The target was the hydrogenase maturation factor HypA from Eubacteriales.

Target sequence: MHELGILSSMLKTLDQIMIDENLSSIEKVVLRVGEISGVVPAYIEECYPAAVYKTKYENMQLEMEVVPGIVRCNDCKKEFNAYLHDLKCPNCGSQDLFPLSGREFMIKEIIAC

Starting minibinder sequence: QRNLYRLTIEYVDEGITPEEVEAIVAERLSPDDDDVWKYRQVAVFAFGGDPYIRPAIIRVRRIQ

Predicted starting complex, target first:
Amino acid sequence: MHELGILSSMLKTLDQIMIDENLSSIEKVVLRVGEISGVVPAYIEECYPAAVYKTKYENMQLEMEVVPGIVRCNDCKKEFNAYLHDLKCPNCGSQDLFPLSGREFMIKEIIAC
Amino acid sequence: QRNLYRLTIEYVDEGITPEEVEAIVAERLSPDDDDVWKYRQVAVFAFGGDPYIRPAIIRVRRIQ
């Protein structure tokens, strides 16, 4: 399952942060998840308990911040939410789009001791 | 009880120079806060691929 693999990679990243920052535990992780990142927050939430079960992160809280998928049309320069417009410029119909935001899938913040 | 910290991670461009990092940190420093600012290489996990390393500025703030 892709979501379990994604979460496993996140936990490995947290392991390295704990080492680098000399942390003993993490109480909460906040992720930035873009609307056009390919990641579905609901599926991550469903898989999360299994991903952390019997790990040092079993009691860690997961929070996700959704970032709007904003693009600029390369033909007419209009900026718009690509998710809401099915990846098609509402002004000129072009599908030649440049992403400005919403491709993120990364750790934003952790609460730790 | 242990101190509690908030670590905020800001990812920066891979081509950023040390001078640019120092400028970013200097701009964000306030004489009235005790935040610790660090420059780190952080693994970024990718959908469907292997994780890769990105440079980041980490702000460490004591909150308890």
């Amino acid at each position: 399952m892709h979501e379990l693999g994604i979460l496993s990679s996140m936990l490995k990243t947290l392991d390295q942060i704990m080492i680098d920052e000399n942390l003993s535990s993490i109480e909460k992780v906040v992720l930035r998840v873009g609307e056009i990142s390919g990641v579905v927050p609901a599926y991550i939430e469903e898989c999360y308990p299994a991903a952390v079960y019997k790990t040092k992160y079993e009691n860690m809280q997961l929070e996700m911040e959704v970032v709007p998928g904003i693009v600029r049309c390369n033909d007419c320069k209009k900026e718009f939410n690509a998710y809401l417009h099915d990846l098609k410029c509402p002004n000129c119909g072009s599908q030649d789009l440049f992403p400005l935001s919403g491709r993120e899938f990364m750790i934003k913040e952790i609460i730790a001791c | 009880q242990r101190n509690l910290y908030r670590l905020t991670i800001e990812y920066v461009d891979e081509g950023i120079t040390p001078e640019e990092v120092e400028a970013i940190v200097a701009e964000r420093l306030s004489p009235d806060d005790d935040d610790v600012w660090k420059y780190r290489q952080v693994a970024v996990f990718a959908f469907g691929g292997d994780p890769y390393i990105r440079p980041a500025i980490i702000r460490v703030r004591r909150i308890q």

All structures and binding changes described here were predicted by computer, and none was measured at the bench.

The first candidate put phenylalanine in place of the binder's Leu7, isoleucine in place of both Thr8 and Ala43, and histidine in place of Phe47. On the target, Leu7 had rested against Glu21, Ala43 against Thr13, and Phe47 against His2, Ile6 and Val39, while Thr8 made only glancing contact. These mutations sharply reduced predicted binding, so the starting design remained the reference, the best design so far and the basis for the next candidate. Phe7 reached the target's Leu23, Ile110 and Ala112, and His47 its Arg103, but the binder shifted and its Arg40 lost a salt bridge to target Glu21. The larger side chains at 7 and 43 may have displaced it.

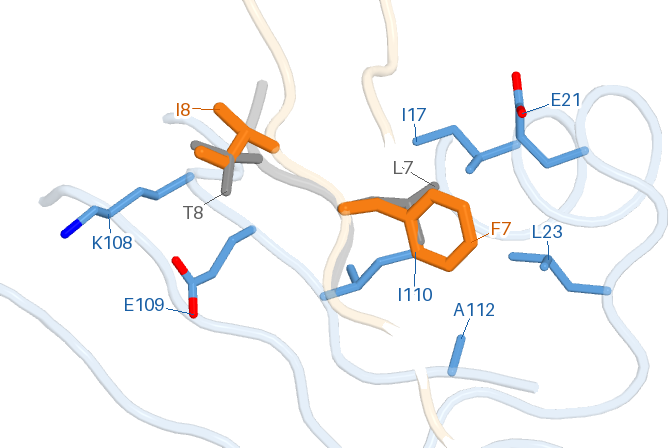
Phenylalanine in place of Leu7 and isoleucine in place of Thr8 near target Leu23, Glu109 and Ile110, with old side chains gray, new ones orange and target residues blue. Here and below, any dashes link polar atoms that lie close in one sampled model; the discussion ignores those that don't recur across predictions.

Next came glycine in place of Asn3, alanine in place of Val25 and tyrosine in place of Phe45. Only Phe45 had been closely engaged, against the target's Ser9, Met10 and Phe105 through Ile107. Predicted binding was worse than that of the reference. Tyr45 hydrogen-bonded to target Ser9 and Thr13 but left Met106 and Ile107, perhaps a poor exchange for nonpolar contact.

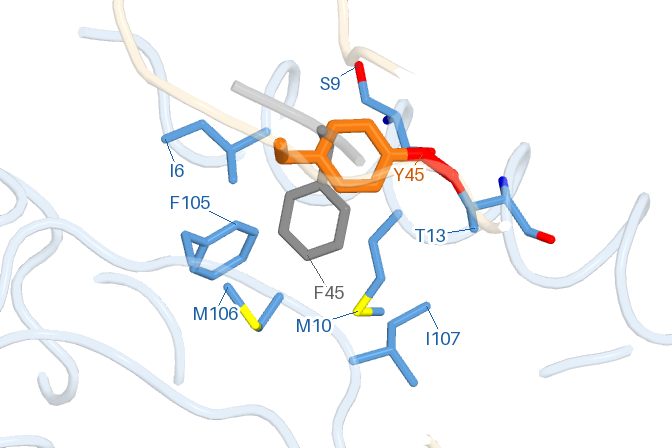
Tyrosine in place of Phe45, among target Ser9, Met10, Thr13 and Phe105.

Another candidate carried arginine in place of the peripheral Asn3, tyrosine in place of Leu7 and asparagine in place of Arg40, the latter two being partners of target Glu21. It showed far poorer modelled binding. The salt bridge vanished, Tyr7 lay where Phe7 had, and the binder again shifted, suggesting that a ring fitted awkwardly there.

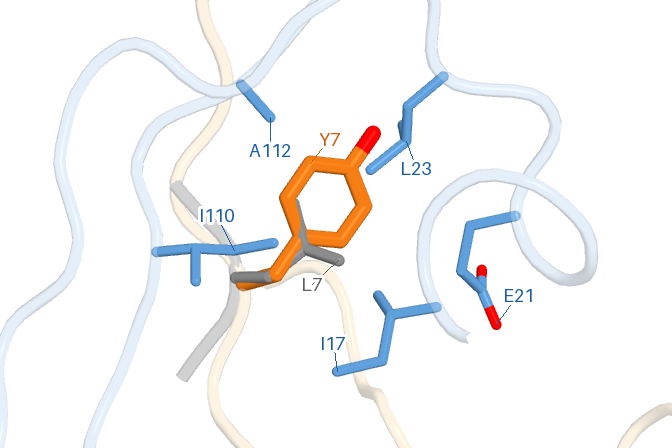
Tyrosine in place of Leu7, near target Leu23, Ile110 and Ala112.

Serine in place of Arg6, isoleucine in place of Lys38 and asparagine in place of Arg40 altered residues that formed salt bridges, Arg6 with target Glu109 and the others with Glu21. The effect was to weaken predicted binding. Ser6 hydrogen-bonded to target Glu109 and Asn40 to target Asp20, but neutral groups probably suited this acidic surface less than positive ones.

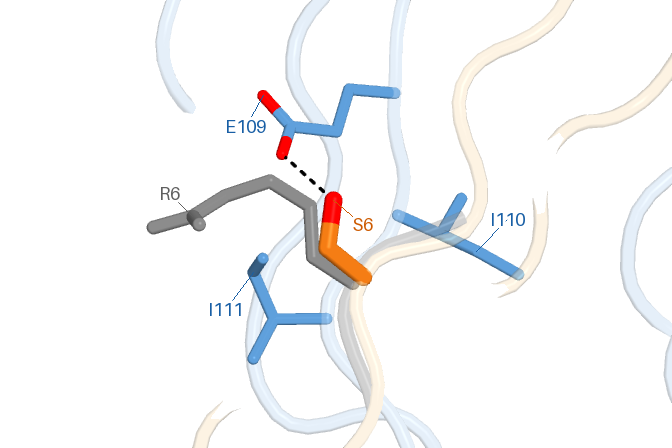
Serine in place of Arg6, beside target Glu109 and Ile111.

Arginine in place of Phe45, the ring lying against target Met10 and Phe105, came with alanine in place of Tyr39 and glycine in place of Ala46, neither in steady contact. Computed binding was better than that of the reference, and all three mutations were carried forward. Arg45 lay against target Ile6, and the binder's Ala43 gained a backbone hydrogen bond to target Thr13. Losing the ring and gaining a flexible glycine may have let this strand settle differently, although no mutation was tested alone.

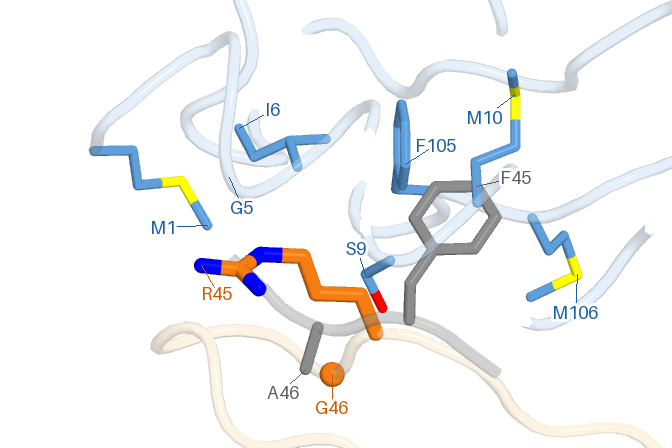
Arginine in place of Phe45 and glycine in place of Ala46, near target Ile6, Ser9 and Phe105.

Both new contacts were then varied, with glutamate in place of Ala43 and histidine in place of Arg45, alongside glycine in place of Tyr5, whose backbone paired with target Ala112. This candidate showed poorer predicted binding. Gly5 kept the pairing and His45 took over the bond to target Thr13, but packing on target Ile107 and Ile111 diminished. Glycine may have loosened the binder's first strand.

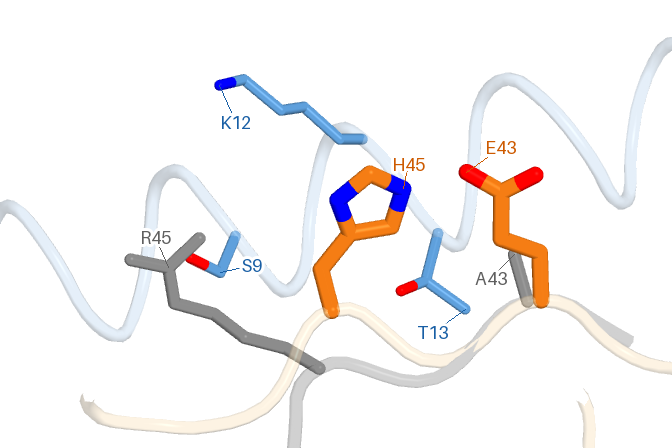
Histidine in place of Arg45 and glutamate in place of Ala43 near target Ser9, Lys12 and Thr13, with the old binder laid onto the new pose.

Proline in place of Leu4, phenylalanine in place of both Thr8 and Arg45, and valine in place of Ile63 followed. Leu4 and Ile63 had covered target Ile111, Arg45 had met target Ile6, and Thr8 was scarcely engaged. Together the mutations greatly reduced expected binding. No reliable arrangement of the complex emerged, possibly because proline, which lacks an amide hydrogen, disturbed the first strand.

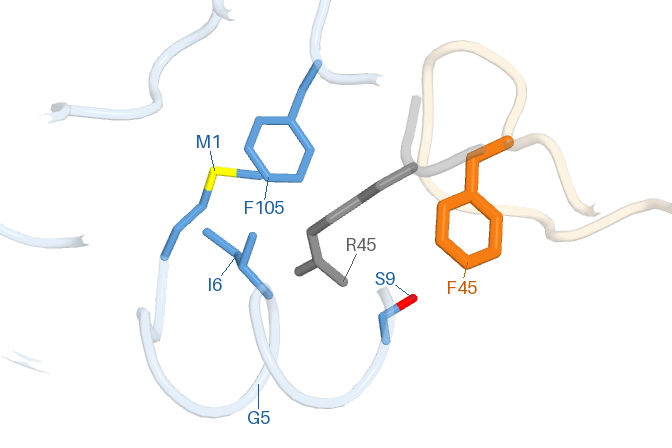
Phenylalanine in place of Arg45 near target Ile6 and Ser9, with the candidate laid onto the reference's pose.

The next candidate had isoleucine in place of both Trp37 and Val60, alanine in place of Phe47 and threonine in place of Pro51. In the reference, Phe47 leaned on target Ser37, Val60 grazed target Glu21, and the others had no lasting contact. Predicted binding surpassed that of the reference, and all four mutations were kept. Ile60 now packed against target Glu21, while Ala47 and Thr51 only brushed the target. The longer side chain at 60 may have helped, but its share could not be separated.

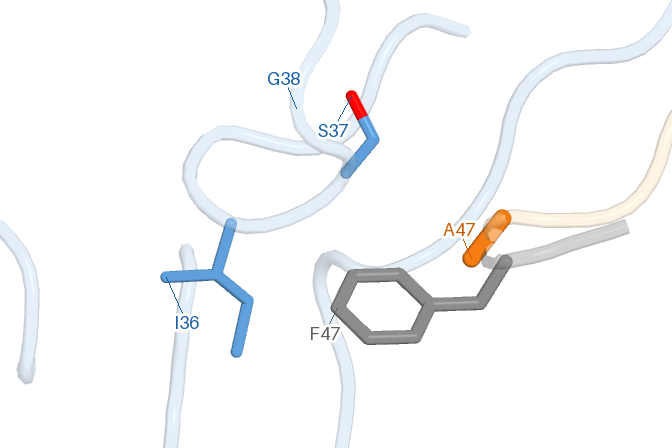
Alanine in place of Phe47, beside target Ile36, Ser37 and Gly38.

Proline in place of Ala43, the backbone partner of target Thr13, was combined with arginine in place of Asp50 and leucine in place of Ile53, both outside the interface. The candidate showed essentially unchanged modelled binding and was not adopted. Pro43 rested on target Thr13, perhaps offsetting the lost contact between binder Val44 and target Met106.

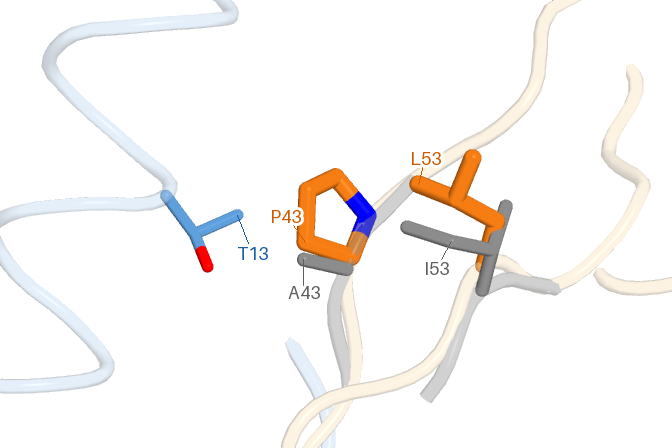
Proline in place of Ala43 and leucine in place of Ile53, with target Thr13.

Then came tryptophan in place of Arg2, phenylalanine in place of Tyr5, glutamate in place of Thr8 and lysine in place of Tyr11. Their respective target partners had been Cys113, Ala112, Glu109, and Met106 with Ile107. The mutations left predicted binding about where it was, and the reference stood. Trp2 lost contact and Glu8 sat near the like charge of target Glu109. A salt bridge from Lys11 to target Glu104 and a backbone bond from Arg45 to target Phe105 may have compensated.

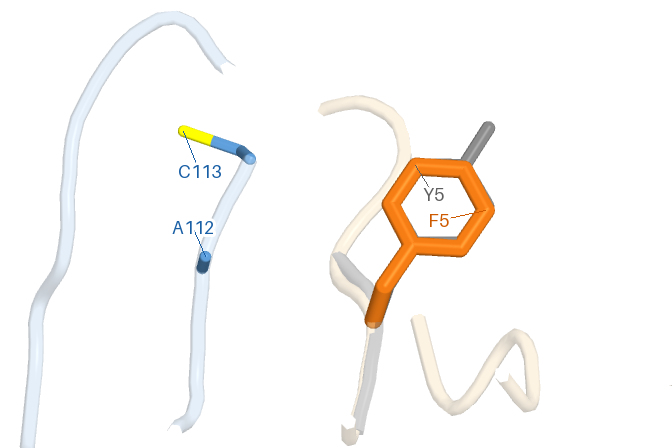
Phenylalanine in place of Tyr5, beside target Ala112 and Cys113.

A further candidate put lysine in place of both Leu7 and Arg45, leucine in place of Ile9 and phenylalanine in place of Lys38. On the target, Leu7 had touched Glu21 and Leu23, Arg45 had met Ile6 and Ser9, Ile9 had covered Ile107, and Lys38 had paired with Glu21. Computed binding fell far below that of the reference, with no dependable placement of the binder. A charge at the largely nonpolar position 7 and the removal of a salt bridge were plausible causes.

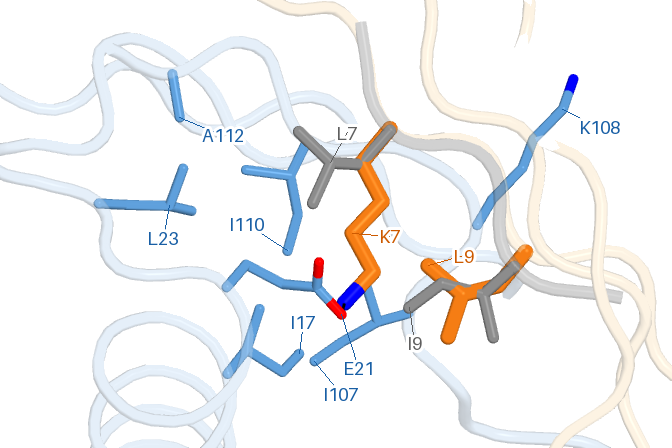
Lysine in place of Leu7 and leucine in place of Ile9, near target Leu23, Ile107 and Ile110.

Proline in place of both Ala43 and Thr51 accompanied asparagine in place of Arg45 and aspartate in place of Pro55. Only Ala43 and Arg45 had held steady contacts, along the target helix bearing Ile6, Ser9 and Thr13. This candidate showed weaker predicted binding. Asn45 still hydrogen-bonded to target Ser9 but left Ile6, and the binder's Val44 and Ile60 lost their packing. Since Pro43 had been tolerated earlier, the other mutations seemed likelier causes.

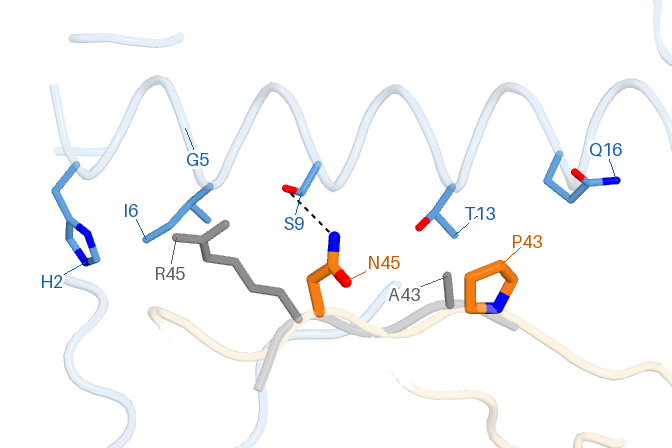
Asparagine in place of Arg45 and proline in place of Ala43, near target Ile6, Ser9 and Thr13.

Glutamine in place of Ile9, serine in place of Val42, isoleucine in place of Val44 and valine in place of Arg54 were tried together. Ile9 and Val44 had covered target Ile107 and Met106, while the others made faint contact. The result was a steep loss of predicted binding. The complex was too uncertain to read, though polar groups at 9 and 42 may have undermined hydrophobic packing.

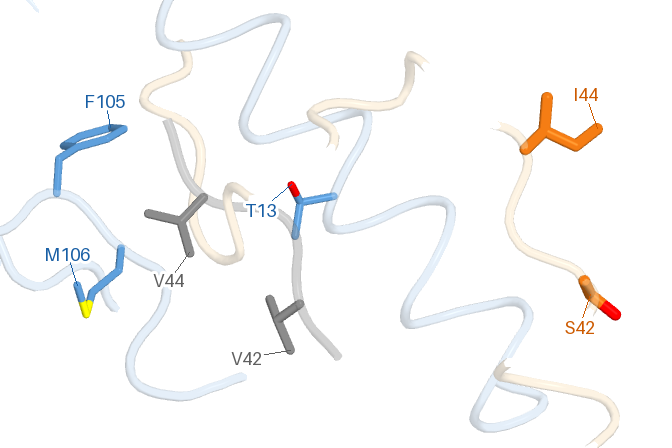
Isoleucine in place of Val44 and serine in place of Val42 near target Thr13, Phe105 and Met106, with the candidate laid onto the reference's pose.

Phenylalanine in place of Lys38 and alanine in place of Arg40 changed the charged partners of target Glu21, and lysine in place of Arg45 changed the partner of target Ile6 and Ser9. Modelled binding was far worse than that of the reference. Phe38 lay against Glu21 but could not balance its charge, Ala40 had no steady contact, and Lys45 lacked the hydrogen bond to Ser9. The missing salt bridges probably mattered most.

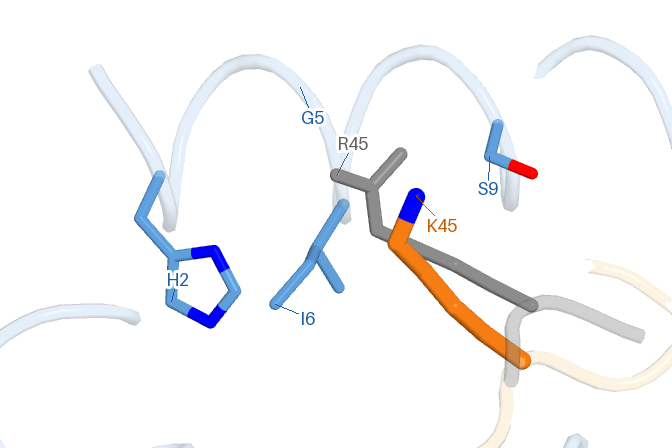
Lysine in place of Arg45, near target Ile6 and Ser9.

Glutamate in place of Leu7, threonine in place of Lys38 and isoleucine in place of Arg40 again altered the surroundings of target Glu21, joined by glutamate in place of Ala47, which skimmed target Ser37. The candidate showed much poorer predicted binding and no trustworthy docking. With the positive charges gone, Glu7 may have been repelled by target Glu21.

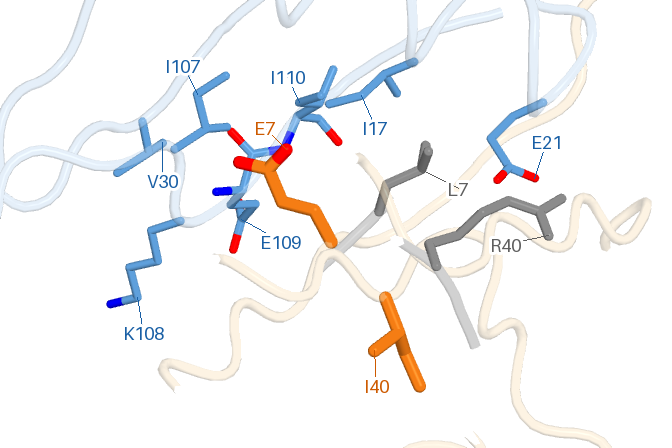
Glutamate in place of Leu7 and isoleucine in place of Arg40 near target Ile17, Glu21 and Ile110, with the candidate laid onto the reference's pose.

Phenylalanine in place of Tyr5 and isoleucine in place of Leu7, residues whose backbones paired with target Ala112 and Ile110, came with serine in place of the lightly engaged Ala47. These mutations made little difference to computed binding and were not retained. Both pairings survived, Ile7 packed against target Leu23 and Ile110, and Ser47 hydrogen-bonded to target Arg103. Position 7 apparently accepted another aliphatic residue of the same size.

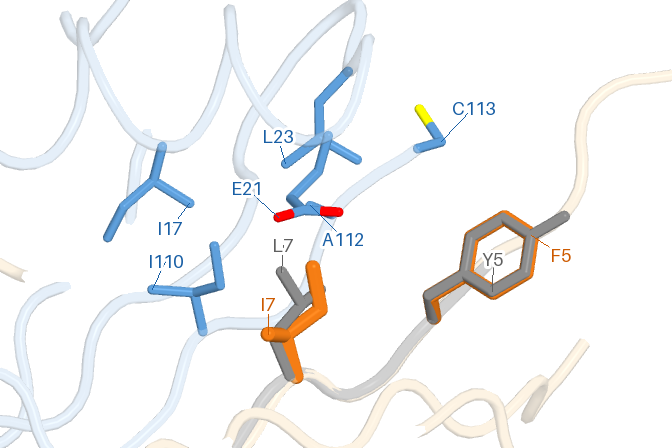
Isoleucine in place of Leu7 and phenylalanine in place of Tyr5, near target Leu23, Ile110 and Ala112.

Next were phenylalanine in place of Arg40, glutamate in place of Val44 and isoleucine in place of Ala47, which had faced target Glu21, Met106 and Ser37 respectively. Predicted binding was far weaker than that of the reference. Phe40 found target Ile17 and Ile47 found target Arg103, but this apparently did not repay the lost salt bridge, the looser contact with Met106 and the loss of Ala43's bond to target Thr13.

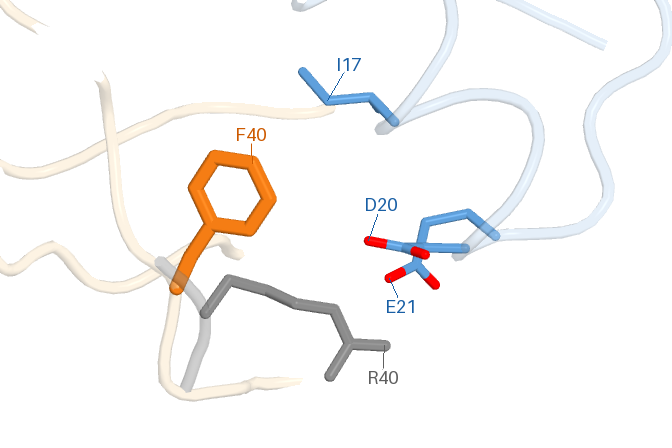
Phenylalanine in place of Arg40, near target Ile17, Asp20 and Glu21.

Tyrosine in place of Leu4, which lay on target Glu27, Ile111 and Ala112, was joined by lysine in place of Arg45 and valine in place of Ile60, neighbors of target Ile6 and Glu21 respectively. This candidate showed poorer expected binding. Tyr4 traded Ile111 and Ala112 for target Cys113, Lys45 rested on target Ser9, and Val60 hardly reached Glu21. Several packing losses may have added up.

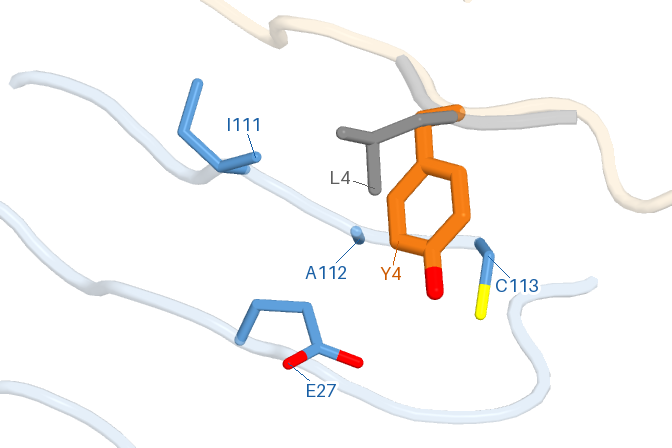
Tyrosine in place of Leu4, near target Glu27, Ile111 and Cys113.

Glutamate in place of Leu4, proline in place of Ile9 and arginine in place of Tyr11 all fell on the first strand. Leu4 had covered target Ile111, Ile9 had paired with the backbone of target Lys108, and Tyr11 had lain on target Met106 and Ile107. The mutations cut predicted binding severely, leaving the binder's position unresolved. Proline cannot donate a backbone hydrogen bond and probably disrupted the strand pairing.

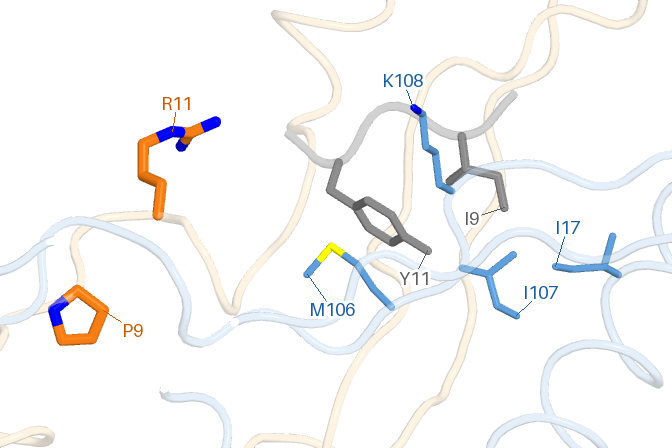
Proline in place of Ile9 and arginine in place of Tyr11 near target Met106, Ile107 and Lys108, with the candidate laid onto the reference's pose.

The best design was therefore the eighth candidate, which differed from the start by Ile37, Ala39, Arg45, Gly46, Ala47, Thr51 and Ile60. Its interface was modelled with confidence, and its predicted binding was far better than that of the starting design.

Final sequence: QRNLYRLTIEYVDEGITPEEVEAIVAERLSPDDDDVIKARQVAVRGAGGDTYIRPAIIRIRRIQ

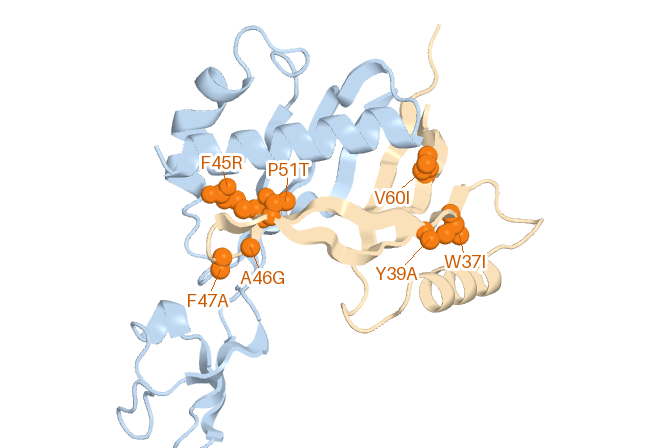
The whole final complex, with the target pale blue, the binder pale orange and the side chains that differ from the start as orange spheres.

The predictions favored a binder strand paired with the target's, the backbones of binder positions 5, 7 and 9 meeting target Ala112, Ile110 and Lys108. Along that strand they favored leucine at 4, leucine or isoleucine at 7 and isoleucine at 9, with Arg6 facing target Glu109. They also favored positive side chains at binder positions 38 and 40 beside target Glu21, since every candidate that removed either fared worse. The best design added Ile60 against that glutamate, Val44 and Tyr11 against target Met106, a backbone bond from Ala43 to target Thr13, and the long Arg45 reaching target Ile6 and Ser9. Because mutations always came in groups, these preferences remained inferences. On the same evidence, the things to avoid in the binder were rings or charges at 7, proline or glycine in the pairing strand, polar residues at 9 or 44, and the exchange of a salt bridge for hydrophobic bulk.